Interviewer: What is the target?

Designer: A cupin domain-containing protein from Alphaproteobacteria, possibly just one domain of it. The binder is a nanobody.

Interviewer: Here is the target sequence: MAKVIRVSDKSDIQEAPGLDAVAELGIEYGVLAEMPARGLSFAKGRVPSGGTVPMHAGPGDYALFVTAGSGFLTLYNAEGAETDRLRYAPGDLILFPPNSQHGWINDAETDFEWFGVDIAAG

And the starting nanobody: QVQLQESGGGLVQPGGSLRLSCAASGFTLSRREMRWYRQAPGEEREFVAFIAVLSGSTNYADSVKGRFTISRDNGKNTLYLQMNSLKPEDTAVYFCVARLPMFAASWGQGTQVTVSS

The two are predicted to dock like this:
């Protein structure tokens, strides 16, 4: 049966299942839906206003769609040095290949929020 | 600080049962994808069991289907593996694993299970 899940906090639609803190990164994160047999997980994330997120990566492909807020995606080389800052804004789609080292700077007065799809390796 | 601590391992005879526990701290266990893996000496880590975040649906390696049951107690922030009808080939160190999409997995230190007559 088809299902509607609301992902934006700026909507008057009820937020999807609760967020949990990823304290080591300063991210709030919650799984919205899963298709385990297909290796897919759908999630929402948030970085509070003024937050910064240190370098991190995951082992799968991740597609991230910005739902709110503007700021910077920070990119790193293999030695852990920052090499680039790319602006993000609502409506942007950001694709992360496996082990893409990145971080975030939310220098805005509002939260940075996204919807994302994790695609398991394999 | 995410921490996972396994317990409940030990020596058991073939056909016996054990229940492993994995106590989680620093995060809400029910909001992370939880798995059990095992590793016998000299071998690669092997998937054992998985429990989904939202549906609570479970999946098992073929070698343990019908014998092992993964579950969780959200009030205690603890993951379990009930192991029945144990066989010598189940001898391994068992690891609890917590994962979020986009992030590296967190692993416990493991608990030894030895099945021997």
């Amino acid at each position: 049966m088809a299902k509607v899940i609301r992902v934006s906090d700026k909507s008057d639609i009820q937020e999807a299942p609760g967020l949990d803190a990823v304290a080591e990164l300063g991210i709030e994160y919650g799984v919205l839906a899963e298709m385990p047999a297909r290796g897919l997980s759908f999630a929402k994330g948030r970085v509070p206003s003024g937050g910064t997120v240190p370098m991190h990566a995951g082992p799968g492909d991740y597609a991230l769609f910005v739902t709110a807020g503007s700021g910077f995606l920070t990119l790193y080389n293999a030695e852990g040095a920052e090499t680039d800052r790319l602006r993000y804004a609502p409506g942007d789609l950001i694709l992360f290949p496996p082990n893409s080292q990145h971080g975030w700077i939310n220098d805005a007065e509002t939260d940075f929020e996204w919807f994302g799809v994790d695609i398991a390796a394999g | 600080q995410v921490q996972l601590q396994e317990s409940g391992g030990g020596l058991v005879q073939p056909g016996g049962s054990l229940r492993l526990s994995c106590a989680a701290s620093g995060f809400t266990l029910s909001r992370r994808e939880m798995r059990w893996y095992r590793q016998a000496p000299g071998e690669e880590r092997e998937f054992v069991a998985f429990i989904a975040v939202l549906s609570g649906s479970t999946n098992y390696a073929d070698s343990v289907k019908g014998r092992f049951t993964i579950s969780r107690d959200n009030g205690k922030n603890t993951l379990y593996l009930q192991m029945n009808s144990l066989k010598p080939e189940d001898t391994a160190v068992y690891f609890c694993v917590a994962r979020l999409p986009m992030f590296a997995a967190s692993w416990g230190q493991g608990t030894q299970v030895t099945v021997s007559s």

Where do they meet?

Designer: Numbering sequentially along each chain, the site covers target strands carrying D20, Y29, V31, E34, Y62 and D118, loops around E24 and G58, and the helical P36. All structures and outcomes here are model predictions, untested by experiment.

Interviewer: Each variant is compared with the best design so far, the reference. What does S55T/A104W do?

Designer: Binder S55 in CDR2 grazes target E34, and A104 in CDR3 grazes target A57 and G58. Predicted affinity falls, so the start remains the reference. No reliable pose emerges to explain why.

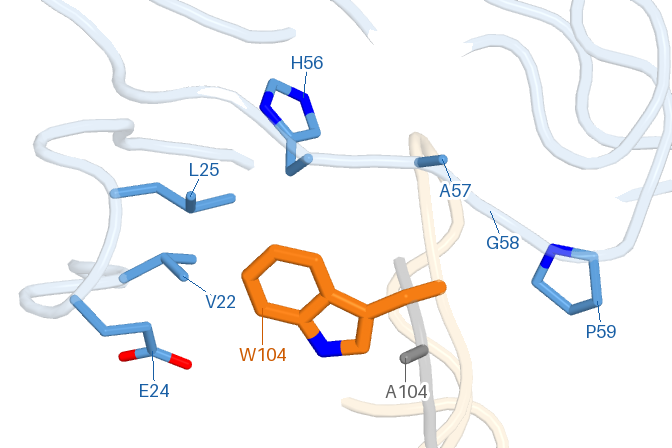
A104W near target H56 to P59, with the old side chain gray, the new one orange and target residues blue. Here and below, any dashes link polar atoms that lie close in one sampled model; the text counts only contacts that most of the models share.

Interviewer: And L54P/L100T?

Designer: Binder L54 lies against target P17 and V31 to A33, with a backbone hydrogen bond to E34, while L100 rests on target Y29. The variant is expected to be a weaker binder. Its placement is uncertain, but proline lacks a backbone NH and threonine offers less hydrophobic surface, so either could contribute.

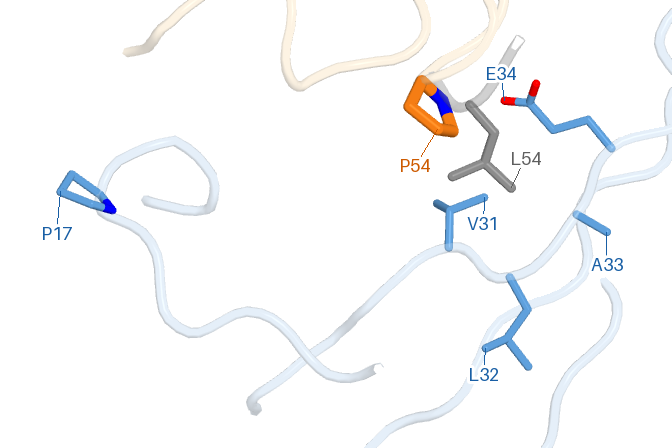
L54P beside target P17 and V31 to E34.

Interviewer: What about A52L/M102N/A104W?

Designer: Binder A52 and A104 make only glancing contacts, while M102 sits among target Y62, L64, F96, H102 and W104. Predicted affinity increases, making this the reference. Binder L52 covers target E34 and P36, N102 hydrogen-bonds to target H102, and W104 lies on target G58 and P59 with a backbone bond to A57. Elsewhere, binder R32 gains a salt bridge to target E24. The larger side chains probably fill unused space, though no substitution is isolated.

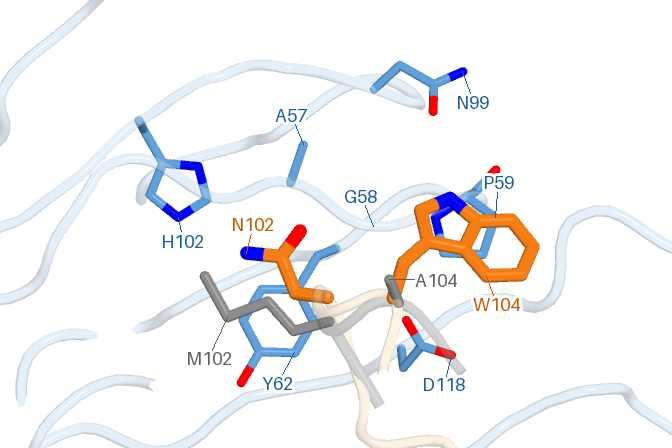
M102N and A104W with target A57 to P59, Y62 and H102.

Interviewer: How does F50L/L52I compare?

Designer: Binder F50 now has no lasting target contact, and L52 covers target E34 and P36. Predicted affinity is essentially unchanged, so the reference stays. I52 makes the same contacts and L50 stays clear, suggesting either aliphatic shape suits 52.

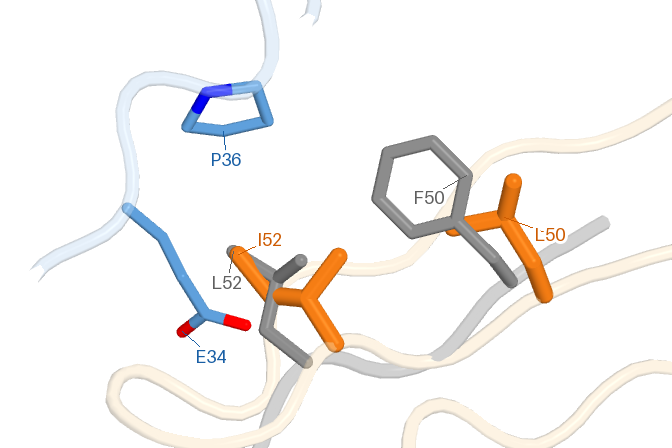
F50L and L52I with target E34 and P36.

Interviewer: And R32H/L52E?

Designer: Binder R32 in CDR1 pairs with target E24, and L52 rests on target E34 and P36. This is a large predicted loss, with no dependable pose. Mostly neutral histidine would probably give up the salt bridge, and glutamate would bring negative charge beside target E34.

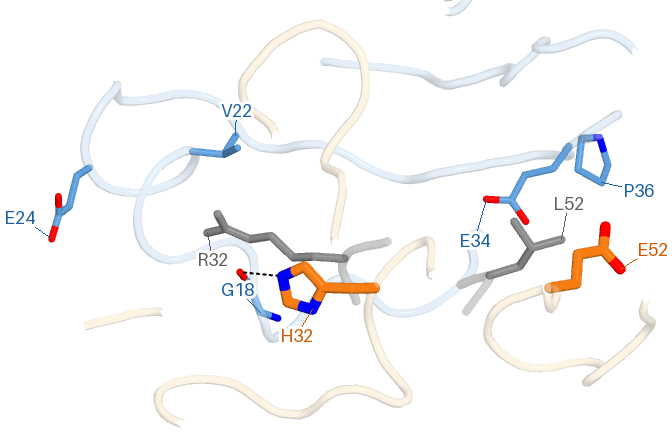
R32H and L52E with target E24, E34 and P36.

Interviewer: What happens with S55T/A105G?

Designer: Binder S55 only brushes target E34, and A105 has no consistent contact. Predicted affinity rises sharply, and both substitutions carry forward. T55 hydrogen-bonds to target E34 through backbone and side chain and touches P36, while binder R31 gains a salt bridge to target D20. G105 makes no contact but may relax CDR3. S55T also featured in the earlier predicted loss, so its partners seem to matter.

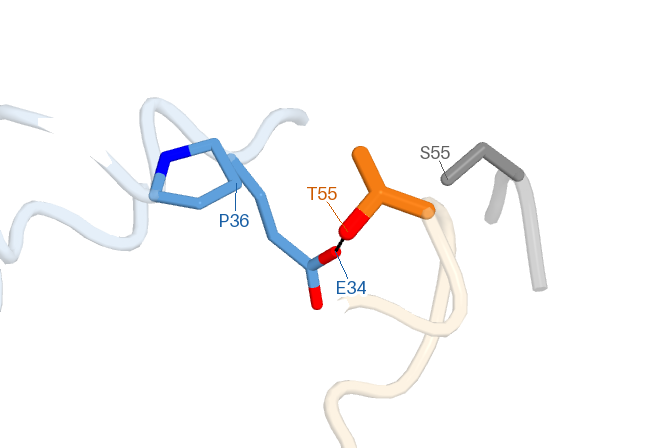
S55T beside target E34 and P36.

Interviewer: And R31H/P101Y?

Designer: Binder R31 pairs with target D20 and bonds to the G18 backbone. P101 nestles against target Y29, V31, A43 and D118. The pair is expected to reduce affinity greatly. The pose is unresolved, but histidine probably cannot replace arginine's reach and charge, and tyrosine may overfill the proline's space.

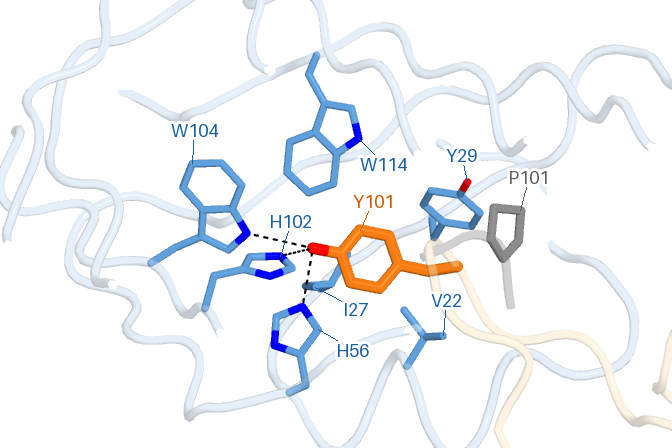
P101Y with target V22, I27, Y29 and H56.

Interviewer: What about R31Y/T55Y?

Designer: Binder R31 holds target D20, and T55 bonds to target E34. Predicted affinity drops steeply, without a trustworthy pose. Tyrosine cannot form the salt bridge and may be too bulky at 55.

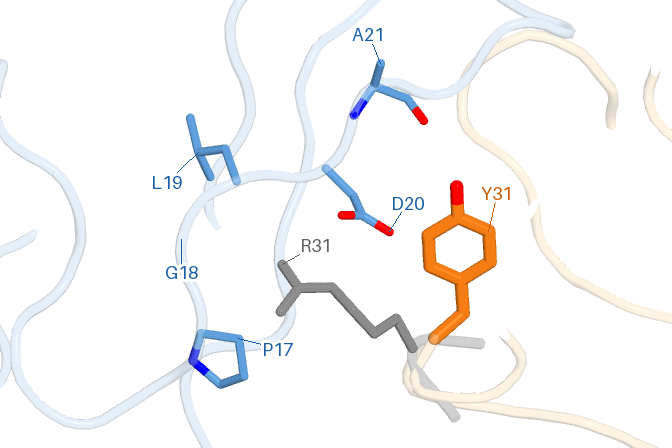
R31Y, overlaid on the reference pose, near target P17 to A21.

Interviewer: And V53Y/R99M/L100V?

Designer: Binder V53 touches target V31, R99 forms a salt bridge with target D118, and L100 contacts target V22 and Y29. Predicted affinity decreases. Y53 and V100 keep those contacts, but M99 retains only its packing on target P59, and binder P101 loses its bond to target Y29. The missing charge is a plausible cause.

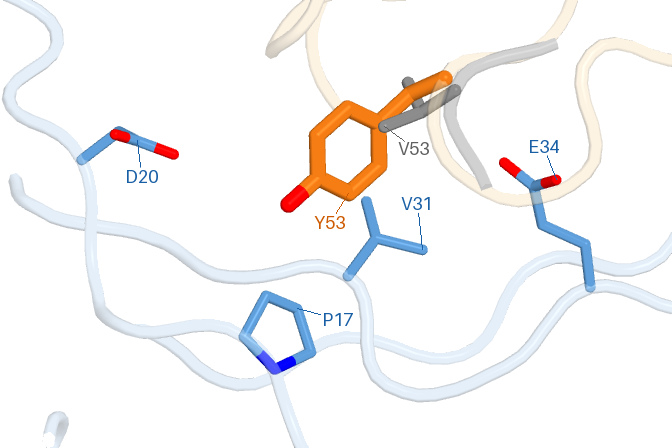
V53Y with target P17, D20, V31 and E34.

Interviewer: How does L52N/R99Y fare?

Designer: Binder L52 spans target E34 and P36, and R99 pairs with target D118. The variant is expected to be a much weaker binder. N52 lets go of target P36, and Y99 offers target D118 only a neutral hydrogen bond. Lost hydrophobic cover and lost charge probably both count.

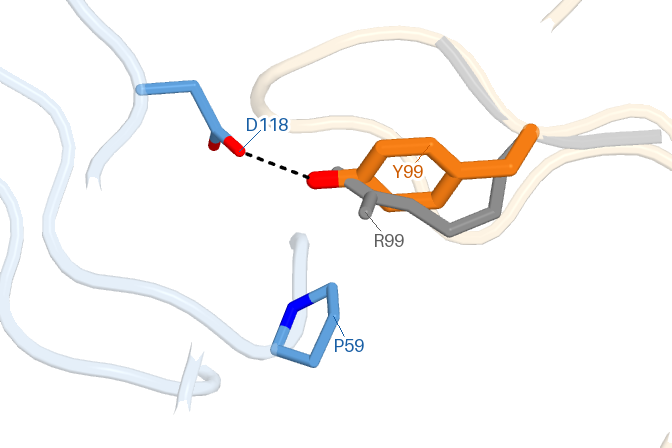
R99Y beside target P59 and D118.

Interviewer: And R31G/R32E/F103R?

Designer: The binder's two arginines pair with target D20 and E24, and F103 lies against target V22, E24, L25 and H56. Predicted affinity falls a long way. No pose is convincing, but the substitutions would remove two salt bridges, put an acid near target E24 and push charge into a partly hydrophobic patch.

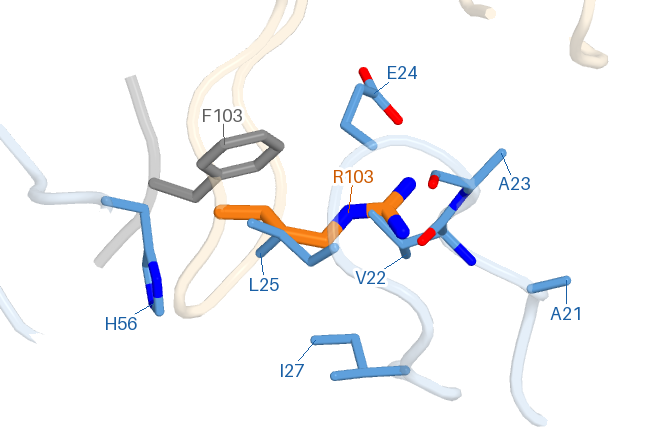
F103R, overlaid on the reference pose, near target V22 to L25 and H56.

Interviewer: What does L52Y/W104L do?

Designer: Binder L52 covers target E34 and P36, while W104 lies on target G58 and P59 and hydrogen-bonds to target N99. The result is a large predicted loss. The pose shifts, Y52 keeps its contacts, and L104 retains only the backbone bond to target A57. Leucine probably cannot replace the indole's flat face and NH.

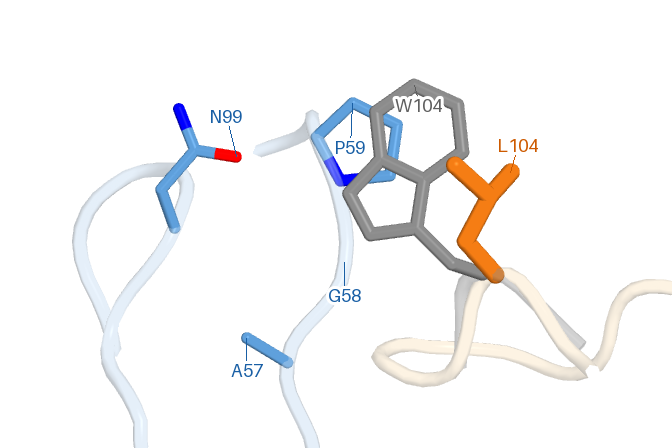
W104L with target A57 to P59 and N99.

Interviewer: And V53P/L54V?

Designer: Binder V53 touches target V31, L54 runs along target V31 to E34, and both make backbone bonds to E34. The pair is expected to enhance affinity and becomes the reference. P53 trades its bond for packing on target E34, while V54 keeps its bond but leaves target L32 and A33. These contacts hardly explain the result, though proline may stiffen CDR2 in a suitable shape.

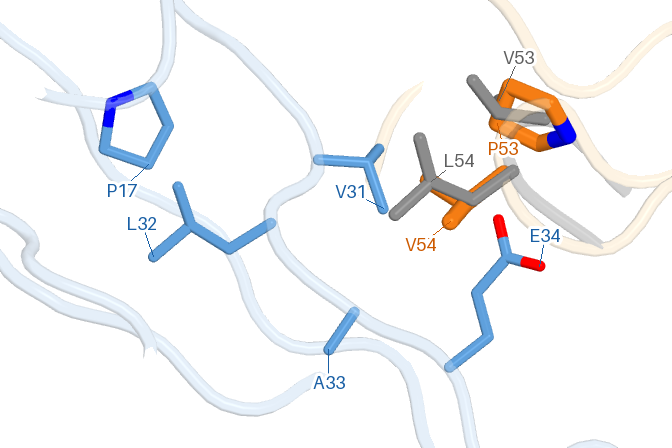
V53P and L54V with target V31 to E34.

Interviewer: What about P53N/W104Y?

Designer: Binder P53 sits on target V31 and E34, and W104 on the target loop around G58. Predicted affinity decreases greatly. N53 regains a backbone bond to target E34 and Y104 keeps the loop contacts, yet binder R31 and R99 lose their salt bridges. Small changes in fit may spread across the interface.

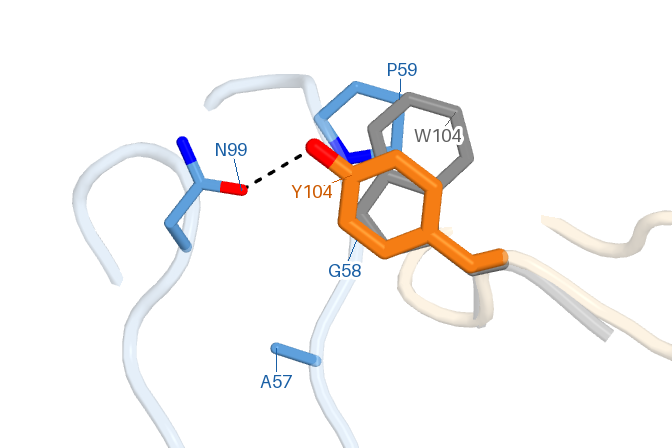
W104Y with target A57 to P59 and N99.

Interviewer: And N102K/S106V?

Designer: Binder N102 touches target Y62 and bonds to target G58, H102 and D118, whereas S106 skims target E24. They are expected to reduce affinity severely. With no credible pose, I can only infer that a long, charged lysine suits this aromatic pocket poorly.

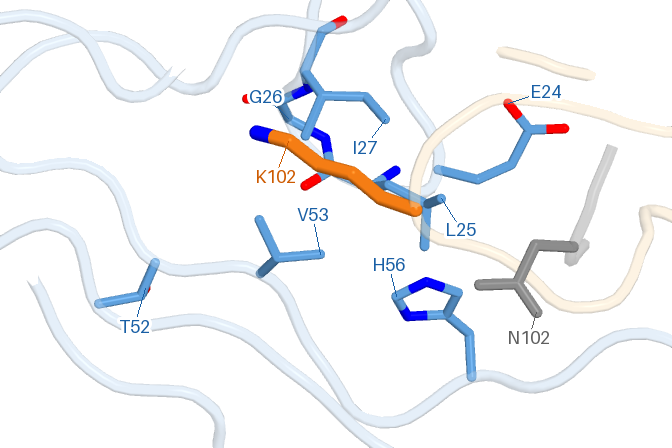
N102K, overlaid on the reference pose, near target L25, I27 and H56.

Interviewer: How about R32H/V54T/P101K?

Designer: Binder R32 pairs with target E24, V54 touches target V31 and E34, and P101 fits against target Y29. Predicted affinity falls heavily, and the placement is unclear. A lost salt bridge and polar groups at two hydrophobic contacts could all contribute.

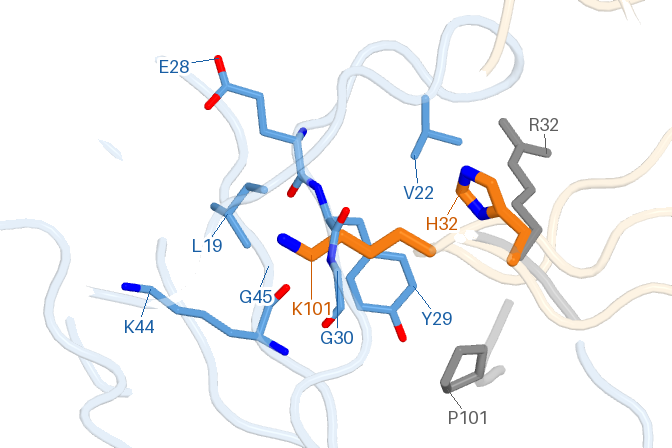
P101K and R32H, overlaid on the reference pose, near target V22 and Y29.

Interviewer: And L52S/G56T?

Designer: Binder L52 covers target E34 and P36, and G56 just reaches target E34. This is expected to be a far weaker binder. S52 hydrogen-bonds to target E34 but leaves P36, T56 makes no lasting contact, and binder V54 and T55 lose their backbone bonds to E34. The leucine may brace CDR2, or the loop may need glycine's flexibility.

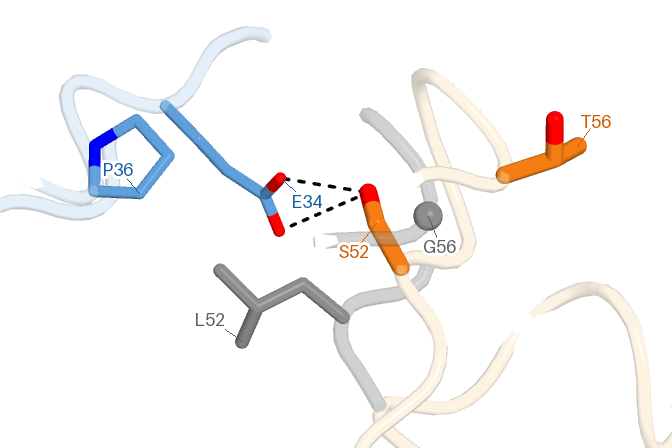
L52S and G56T with target E34 and P36.

Interviewer: What happens with V54L/N102M?

Designer: Binder V54 touches target V31 and E34, and N102 hydrogen-bonds to target H102. Restoring these starting residues brings a predicted loss. Both pack more widely, but M102 lacks the bonds to target H102 and D118, and binder P101 loses its bond to target Y29. Extra packing apparently does not make up for them.

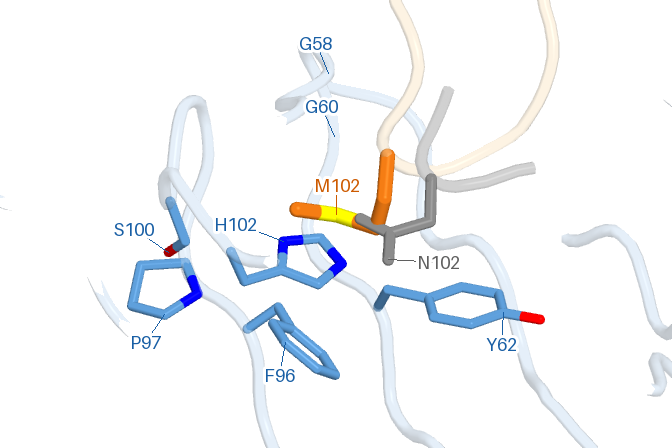
N102M with target G58, Y62, F96 and H102.

Interviewer: And R31Y/T55H/P101M?

Designer: Binder R31 pairs with target D20, T55 bonds to target E34, and P101 rests against target Y29. Predicted affinity drops sharply, with no settled pose. Losing the charge and enlarging two compact residues are plausible, inseparable causes.

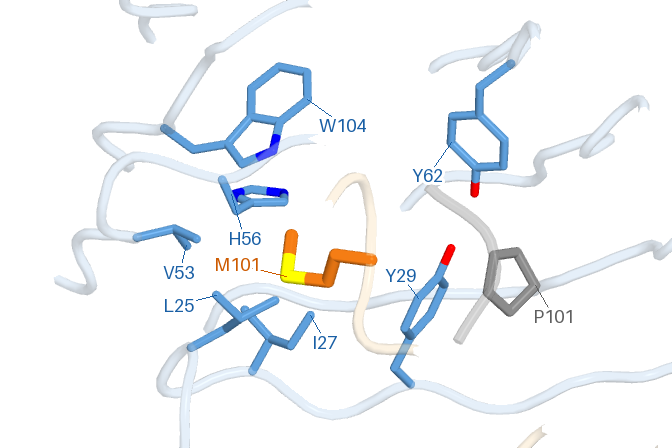
P101M, overlaid on the reference pose, near target Y29, H56 and Y62.

Interviewer: Which design comes out best?

Designer: The one carrying A52L/V53P/L54V/S55T/M102N/A104W/A105G, with a confidently modelled interface and a large predicted gain over the start. Its sequence is: QVQLQESGGGLVQPGGSLRLSCAASGFTLSRREMRWYRQAPGEEREFVAFILPVTGSTNYADSVKGRFTISRDNGKNTLYLQMNSLKPEDTAVYFCVARLPNFWGSWGQGTQVTVSS

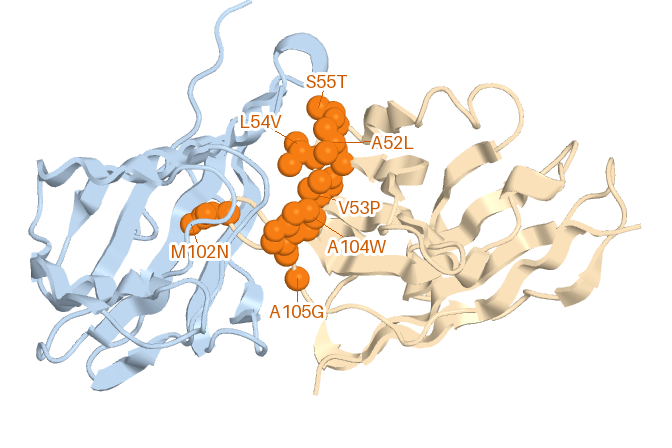
The final complex, target pale blue and binder pale orange, with side chains that differ from the start as orange spheres.

Interviewer: So what does this target want from a binder?

Designer: The predictions favor arginines at binder positions 31, 32 and 99, facing target D20, E24 and D118. In CDR2, they favor leucine or isoleucine at 52 over target P36, followed by compact proline, valine and threonine around target V31 and E34. In CDR3, they favor leucine and proline at 100 and 101 against target Y29, asparagine at 102 bonding to target H102, phenylalanine at 103 by target L25, and tryptophan at 104 on target P59, followed by glycine.

They disfavor removing those positive charges, polar or acidic residues at 52, bulk at 55 or 101, charge at 102 or 103, and smaller side chains at 104. Every variant combines substitutions, so each single-position preference remains an inference.